Q: The target is a putative 3-mercaptopyruvate sulfurtransferase from Pseudomonas.

Target sequence: MAIAQLISAAELEQLLDDKNRKIVVIDCRFALEDSAYGLASFQQGHIATAQFADLEQDLSGPVSKGVTGRHPLPDPATLSAKLQAWGVDDDSQIVLYDDGPGAFAARAWWLLAWLGKRSGVALLDGGLRAWREAGLGLTAEVKRVEPGNFIARPDNQLLISAAQLQHRLQDTIDAVGRPRPAALSW

Starting binder: MTDEEKFEYSLAAMRKFASNDADPKSEMFKKLYKAIKEAVEKMKDPKRKKLFEYVLAFIKTEM

Modelled complex:
């Protein structure tokens, strides 16, 4: 099971100052009402060294009305190639952030866990809001990186169908507010 | 629910939206969201509770 860490703005600053650590920072800012918001915000300023990941273009697959939700799973090979382009190795320390509180960063975390990156993933607690409140600066410079060596190993045990979820949920709800892990067993 | 169970329910919800199944407005997903939300509100570890609140926030954007 994948477990992410929450780190503070001060902790992230310390990680970025440590020249002996391989850190990949990913800006996951997004606005549901304006698909250009994340990239535009990134271009105006981001945490030093950050790469930009767009929820719709990078972290989602194609949308089919009546078949998919708004943000279906991306193709694993396609997302793996993007992770490599962002400089991700199998052993990289990844730090994910959004504006806060962390919804879009949490999506990215889950995708990483699904593709087999289960350790070395942290979320910036409070997102960019907490970073700014700590008095820490932003840059508009985009870091060029050498491609990483990350290899996606999708864990399809983390996937269930709608029918399977409905079945498990019915068992859980019928237990009158006492849901059990067996109803959602992995 | 233990904190581990709450995490697994949160993952199950994210799987539903990520498995390309349609209809985020279904009564099934509303019930799942509510059950997970209630369980997360009862969590005692503040760091884990906050992490699961981020997961819930994403699930909410899909509803």
């Amino acid at each position: 099971m994948a477990i992410a860490q929450l780190i503070s703005a001060a902790e992230l600053e310390q990680l970025l100052d440590d020249k002996n650590r391989k850190i990949v920072v990913i800006d996951c800012r997004f606005a549901l009402e304006d698909s250009a918001y994340g990239l535009a915000s990134f271009q105006q300023g981001h945490i030093a060294t950050a790469q930009f990941a767009d929820l719709e273009q990078d972290l989602s697959g194609p949308v089919s009305k009546g078949v998919t939700g708004r943000h279906p799973l991306p193709d694993p090979a396609t997302l793996s190639a993007k992770l490599q382009a962002w400089g991700v190795d199998d052993d990289s320390q990844i730090v994910l952030y959004d504006d806060g509180p962390g919804a879009f960063a949490a999506r990215a975390w889950w995708l990483l866990a699904w593709l087999g990156k289960r350790s070395g993933v942290a979320l910036l607690d409070g997102g960019l809001r907490a970073w700014r409140e700590a008095g820490l600066g932003l840059t508009a410079e985009v870091k060029r990186v050498e491609p990483g060596n990350f290899i996606a190993r999708p864990d399809n045990q983390l996937l269930i169908s709608a029918a399977q979820l409905q079945h498990r949920l019915q068992d859980t709800i019928d237990a009158v507010g006492r849901p059990r892990p067996a109803a959602l067993s992995w | 629910m233990t904190d581990e169970e709450k995490f697994e329910y949160s993952l199950a919800a994210m799987r539903k939206f990520a498995s390309n199944d349609a209809d985020p407005k279904s009564e099934m997903f509303k019930k799942l969201y509510k059950a997970i939300k209630e369980a997360v509100e009862k969590m005692k570890d503040p760091k884990r509770k906050k992490l699961f609140e981020y997961v819930l926030a994403f699930i909410k954007t899909e509803m």

All structures and binding effects discussed here are computed, not measured. What happens when binder Ala18 goes to Phe?

A: Ala18, in the binder's first helix, rests against target Leu73 and Trp110. The edit is predicted to improve binding, so this variant becomes the reference, the design on which edits are made and judged. Phe keeps both partners and probably fills the hydrophobic space beside them more fully. The binder also shifts, and its Glu62 gains a salt bridge to target Arg70.

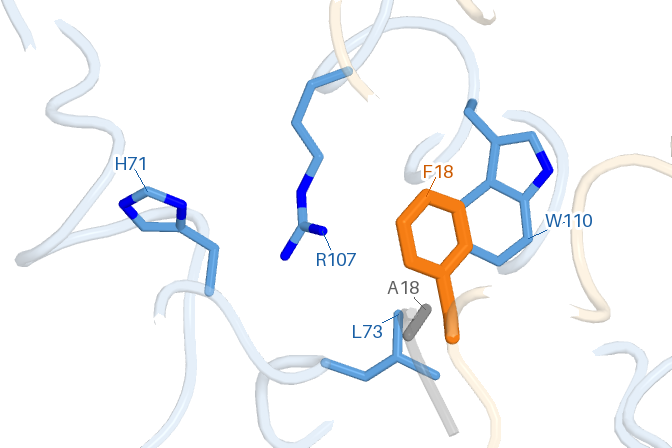
Ala18 to Phe, with the old side chain gray, the new one orange, and target His71, Leu73, Arg107 and Trp110 blue. These views use one predicted model apiece and draw its polar contacts as dashes; a bond that most other predictions lack is treated as absent in the text.

Q: What about Leu51 to Arg with Phe52 to Pro?

A: Both sit in the third helix and touch target Trp109, and Leu51 also meets target Ala4 and Leu123. The variant underperforms badly in silico. Arg only grazes target Ala4 and Leu6, and Pro has no lasting contact. A charge on a hydrophobic patch or a proline within a helix could each be responsible.

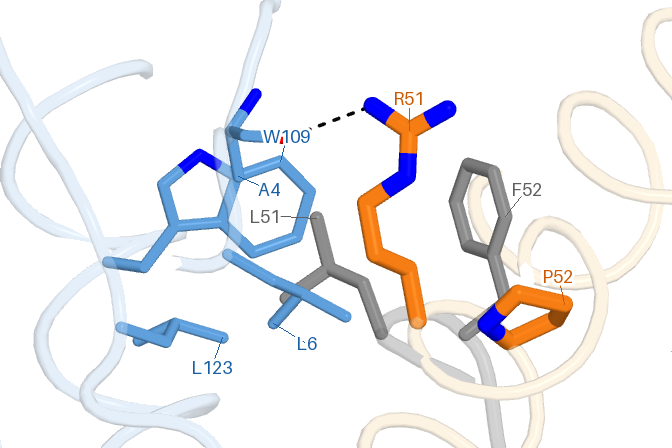
Leu51 to Arg and Phe52 to Pro, with target Ala4, Leu6, Trp109 and Leu123.

Q: And Tyr9 to Asp with Asp21 to Met?

A: Neither Tyr9, in the first helix, nor Asp21, in the following loop, touches the target consistently. Together the edits are predicted to impair binding severely. The binder cannot be placed reliably, so contacts offer no explanation, and neither edit can be singled out.

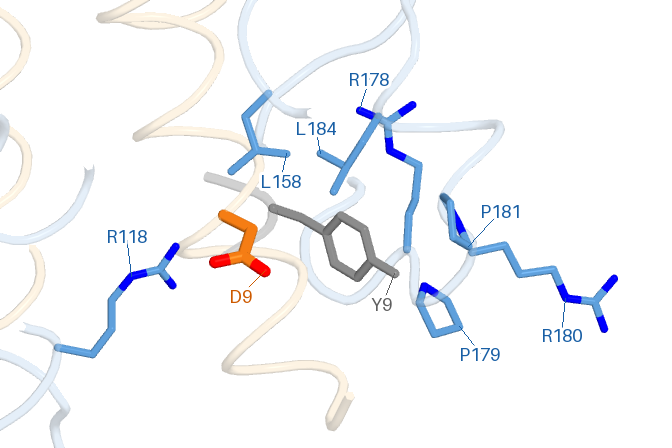
Tyr9 to Asp, laid onto the earlier design's pose, with target Arg118, Leu158, Pro179 and Leu184.

Q: How does Tyr54 to Ile fare?

A: From the third helix, Tyr54 lies against target Leu6, Pro101 and Gly102, and hydrogen-bonds to target Asp125 and the Pro101 backbone. Ile underperforms by a wide margin in silico. Of those partners it retains only Gly102, and the binder shifts. The site probably needs both the ring's reach and its hydroxyl.

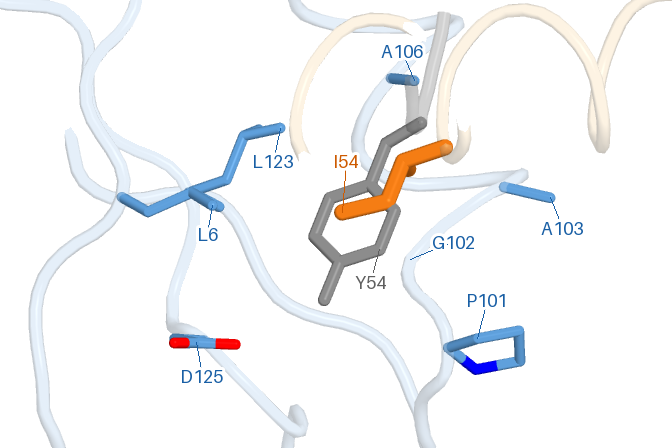
Tyr54 to Ile, with target Leu6, Pro101, Gly102 and Asp125.

Q: What does Arg48 to Tyr do?

A: Arg48, also in the third helix, just brushes target Met1. This edit is predicted to impair binding. Tyr settles against target Ile3, while binder Leu51 trades target Trp109 for Leu6. The new contact may come at the price of better packing nearby.

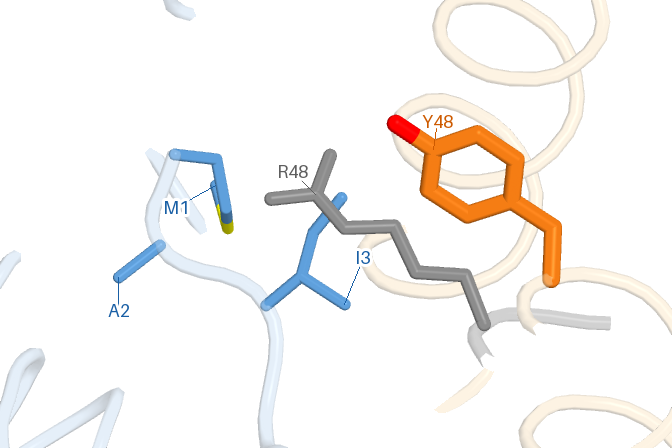
Arg48 to Tyr, with target Met1, Ala2 and Ile3.

Q: And Glu62 to Thr?

A: Near the end of the third helix, Glu62 forms the salt bridge to target Arg70, and both touches and hydrogen-bonds to target His71. Predicted binding is about unchanged, and the reference stays. Thr loses these contacts, while binder Asn20 gains a hydrogen bond to the backbone of target Leu73. That may compensate, or the lost polar contacts may be worth little in competition with water.

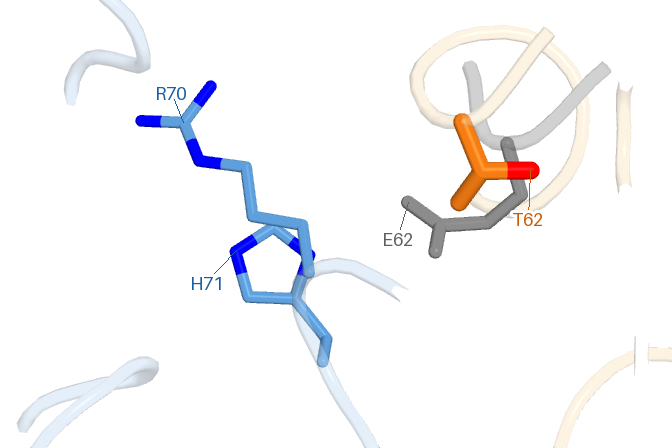
Glu62 to Thr, with target Arg70 and His71.

Q: What comes of Lys16 to Tyr?

A: Lys16, in the first helix, makes only glancing contact with target Leu165. The variant outperforms the reference in silico and replaces it, carrying Phe18 and Tyr16 forward. The ring lies on target Ala162 and Leu165, a nonpolar helix surface that likely suits it better than a charged chain. As the binder shifts, its Arg15 also reaches target Ile160 and hydrogen-bonds to the backbone of target Gln157.

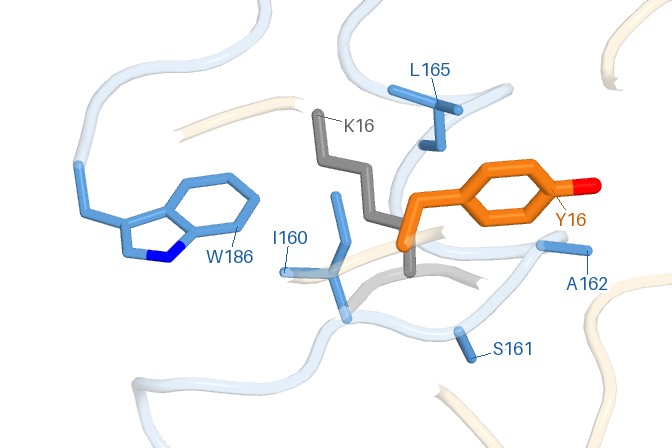
Lys16 to Tyr, with target Ile160, Ala162, Leu165 and Trp186.

Q: What about Arg15 to Ile?

A: This first-helix arginine touches target Trp110, Leu158, Leu159, Ile160 and Trp186. It has the bond to Gln157, and its own backbone hydrogen-bonds to that of Ile160. The edit is predicted to impair binding greatly. Ile keeps only Trp110 as the binder repositions, suggesting that a short, branched side chain cannot stretch along that target loop.

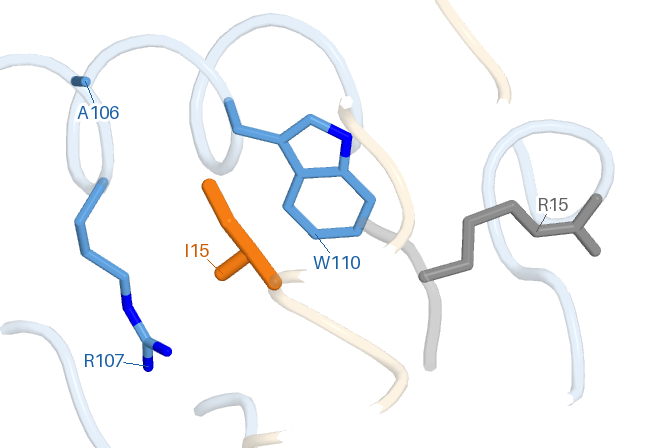
Arg15 to Ile, with the old binder laid onto the new pose beside target Ala106, Arg107 and Trp110.

Q: And Tyr16 to Ile?

A: Tyr16 covers target Ala162 and Leu165 in the reference. In silico, the variant underperforms heavily. Ile touches target Ser161 and Ala162 but misses Leu165, and binder Asp21 loses a hydrogen bond to the Ala162 backbone. A compact aliphatic group seems a poor substitute for the flat ring.

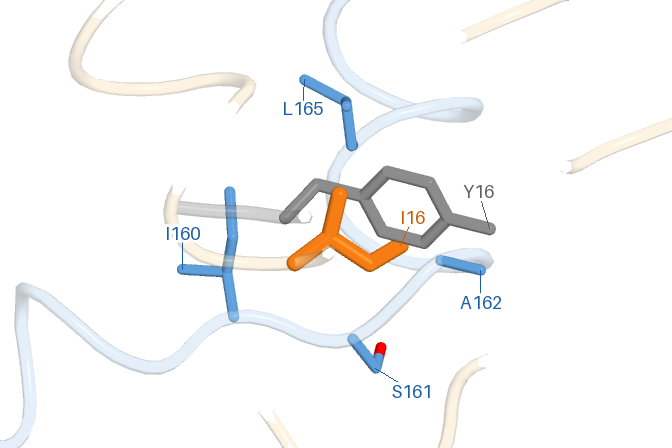
Tyr16 to Ile, with target Ile160, Ser161, Ala162 and Leu165.

Q: How does Arg15 to Thr compare with the reference?

A: Arg15 spans target Trp110, Trp186 and the loop from Gln157 to Ile160. Thr is predicted to impair binding. It leaves the loop and only skims Trp110, which binder Met14 also stops touching. Like Ile, it is short and branches next to the backbone, so reach is again the likely problem.

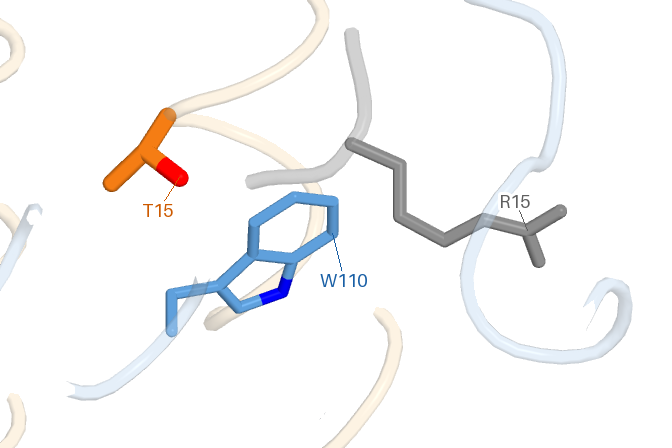
Arg15 to Thr, with the old binder laid onto the new pose beside target Trp110.

Q: What happens with Tyr16 to Lys plus Phe58 to Ile?

A: Tyr16 sits on target Ala162 and Leu165, while Phe58, in the third helix, nestles among target Leu55, Ala103, Phe104 and Arg107. The pair underperforms sharply in silico, and no trustworthy bound arrangement emerges. Returning to Lys undoes a favorable edit, and removing the Phe ring may leave a gap, but the second edit's share is not isolated.

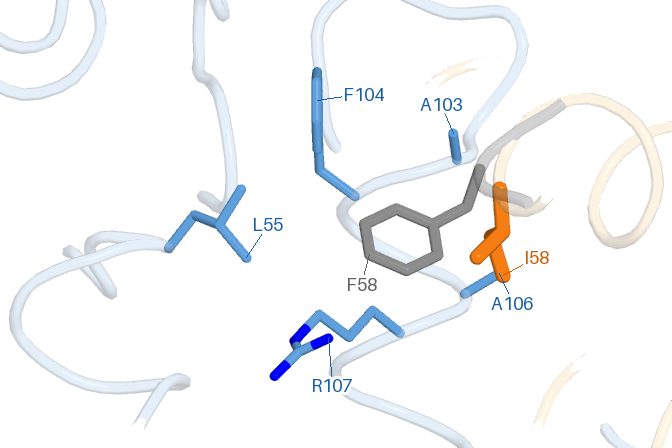
Phe58 to Ile, with target Leu55, Ala103, Phe104 and Arg107.

Q: And Tyr16 to Leu?

A: The tyrosine's partners are again target Ala162 and Leu165. Leu is predicted to impair binding strongly. It keeps both, although binder Ala12 loses target Leu184, so the contacts hardly explain so large a drop. Since Lys, Ile and Leu all trail Tyr, its ring or hydroxyl may matter more than hydrophobicity alone.

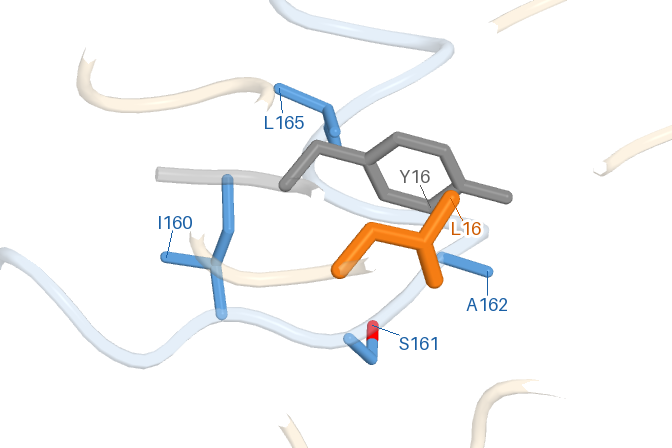
Tyr16 to Leu, with target Ile160, Ser161, Ala162 and Leu165.

Q: What about Arg15 to Glu with Glu62 to Gln?

A: Arg15 runs along the target's Gln157 to Ile160 loop and the two tryptophans, and in this reference Glu62 engages only target His71. The variant roughly ties in silico and is not carried forward. Gln62 preserves the His71 contacts. Glu15 touches target Leu158 and Ile160, keeps the backbone bond to Ile160 and forms a salt bridge with target Arg168. Although the edits are paired, this suggests that holding the loop matters more than a positive charge.

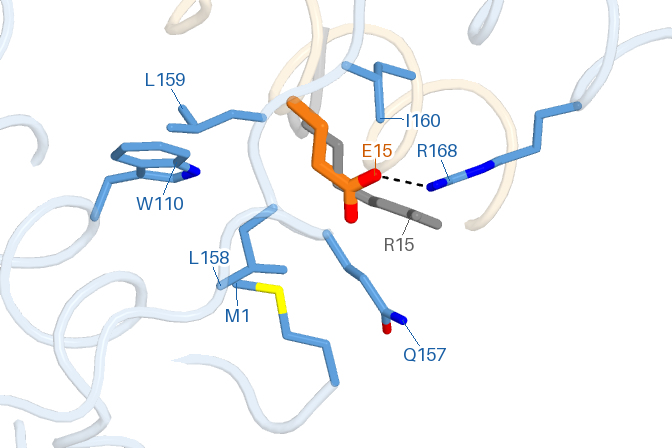
Arg15 to Glu, with target Trp110, Leu158, Ile160 and Arg168.

Q: And Met28 to Glu with Ala39 to Val?

A: Both are in the second helix, where Met28 touches target Ala162, Leu165 and Gln166, and Ala39 has no regular partner. This variant far outperforms the reference in silico and takes its place. Glu28 retains just Ala162, and Val39 lightly brushes target Leu169, which explains little. The gain may come from the accompanying shift: binder Phe7 meets target Trp109, binder Glu8 forms a salt bridge with target Arg118, and binder Tyr9 hydrogen-bonds to the backbone of target Leu165. Neither edit can be credited alone.

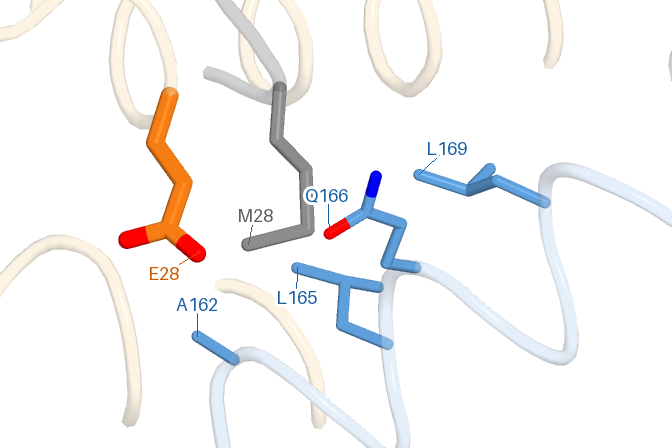
Met28 to Glu, with target Ala162, Leu165, Gln166 and Leu169.

Q: What does Tyr9 to Glu do?

A: Besides that hydrogen bond, Tyr9 now lies against target Leu165, Arg168, Leu169 and Trp186. The edit leaves predicted binding much the same, so the reference keeps Tyr. Glu contacts only Arg168, forming a salt bridge that may offset the lost packing.

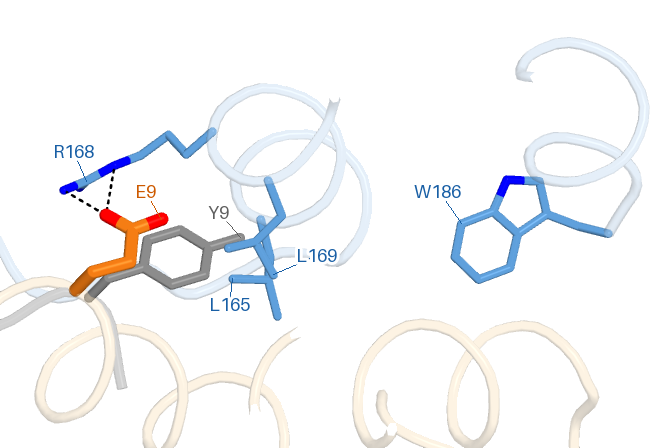
Tyr9 to Glu, with target Leu165, Arg168, Leu169 and Trp186.

Q: Which design is best overall?

A: It combines Ala18 to Phe, Lys16 to Tyr, Met28 to Glu and Ala39 to Val. It greatly outperforms the starting binder in silico, and its interface is modelled with confidence.

Final binder: MTDEEKFEYSLAAMRYFFSNDADPKSEEFKKLYKAIKEVVEKMKDPKRKKLFEYVLAFIKTEM

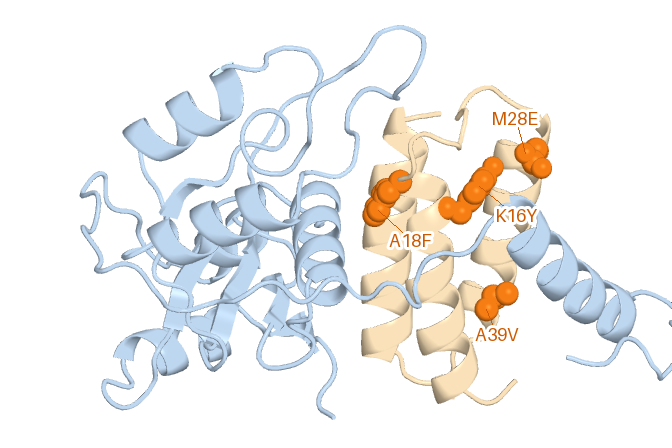
The final complex, with the target pale blue, the binder pale orange and side chains that differ from the start as orange spheres.

Q: What does this target want from a binder?

A: The predictions favor aromatic side chains at key binder positions: Phe18 against target Leu73 and Trp110, Tyr16 on target Ala162 and Leu165, and Tyr54 over target Pro101 and Gly102, hydrogen-bonded to Asp125. Binder position 15 appears to need a side chain long enough to reach the loop around target Leu158, such as Arg or possibly Glu.

On evidence from paired edits only, they also favor hydrophobic binder residues at 51 and 52 against target Trp109, Phe58 beside target Phe104, and Glu28 together with Val39. Binder positions 9 and 62 are more forgiving, accepting Glu and Thr respectively in the designs where they are tried.

The predictions disfavor Ile or Thr at binder position 15, Lys, Ile or Leu at 16, Tyr at 48 and Ile at 54, as well as Arg51 with Pro52 and Asp9 with Met21.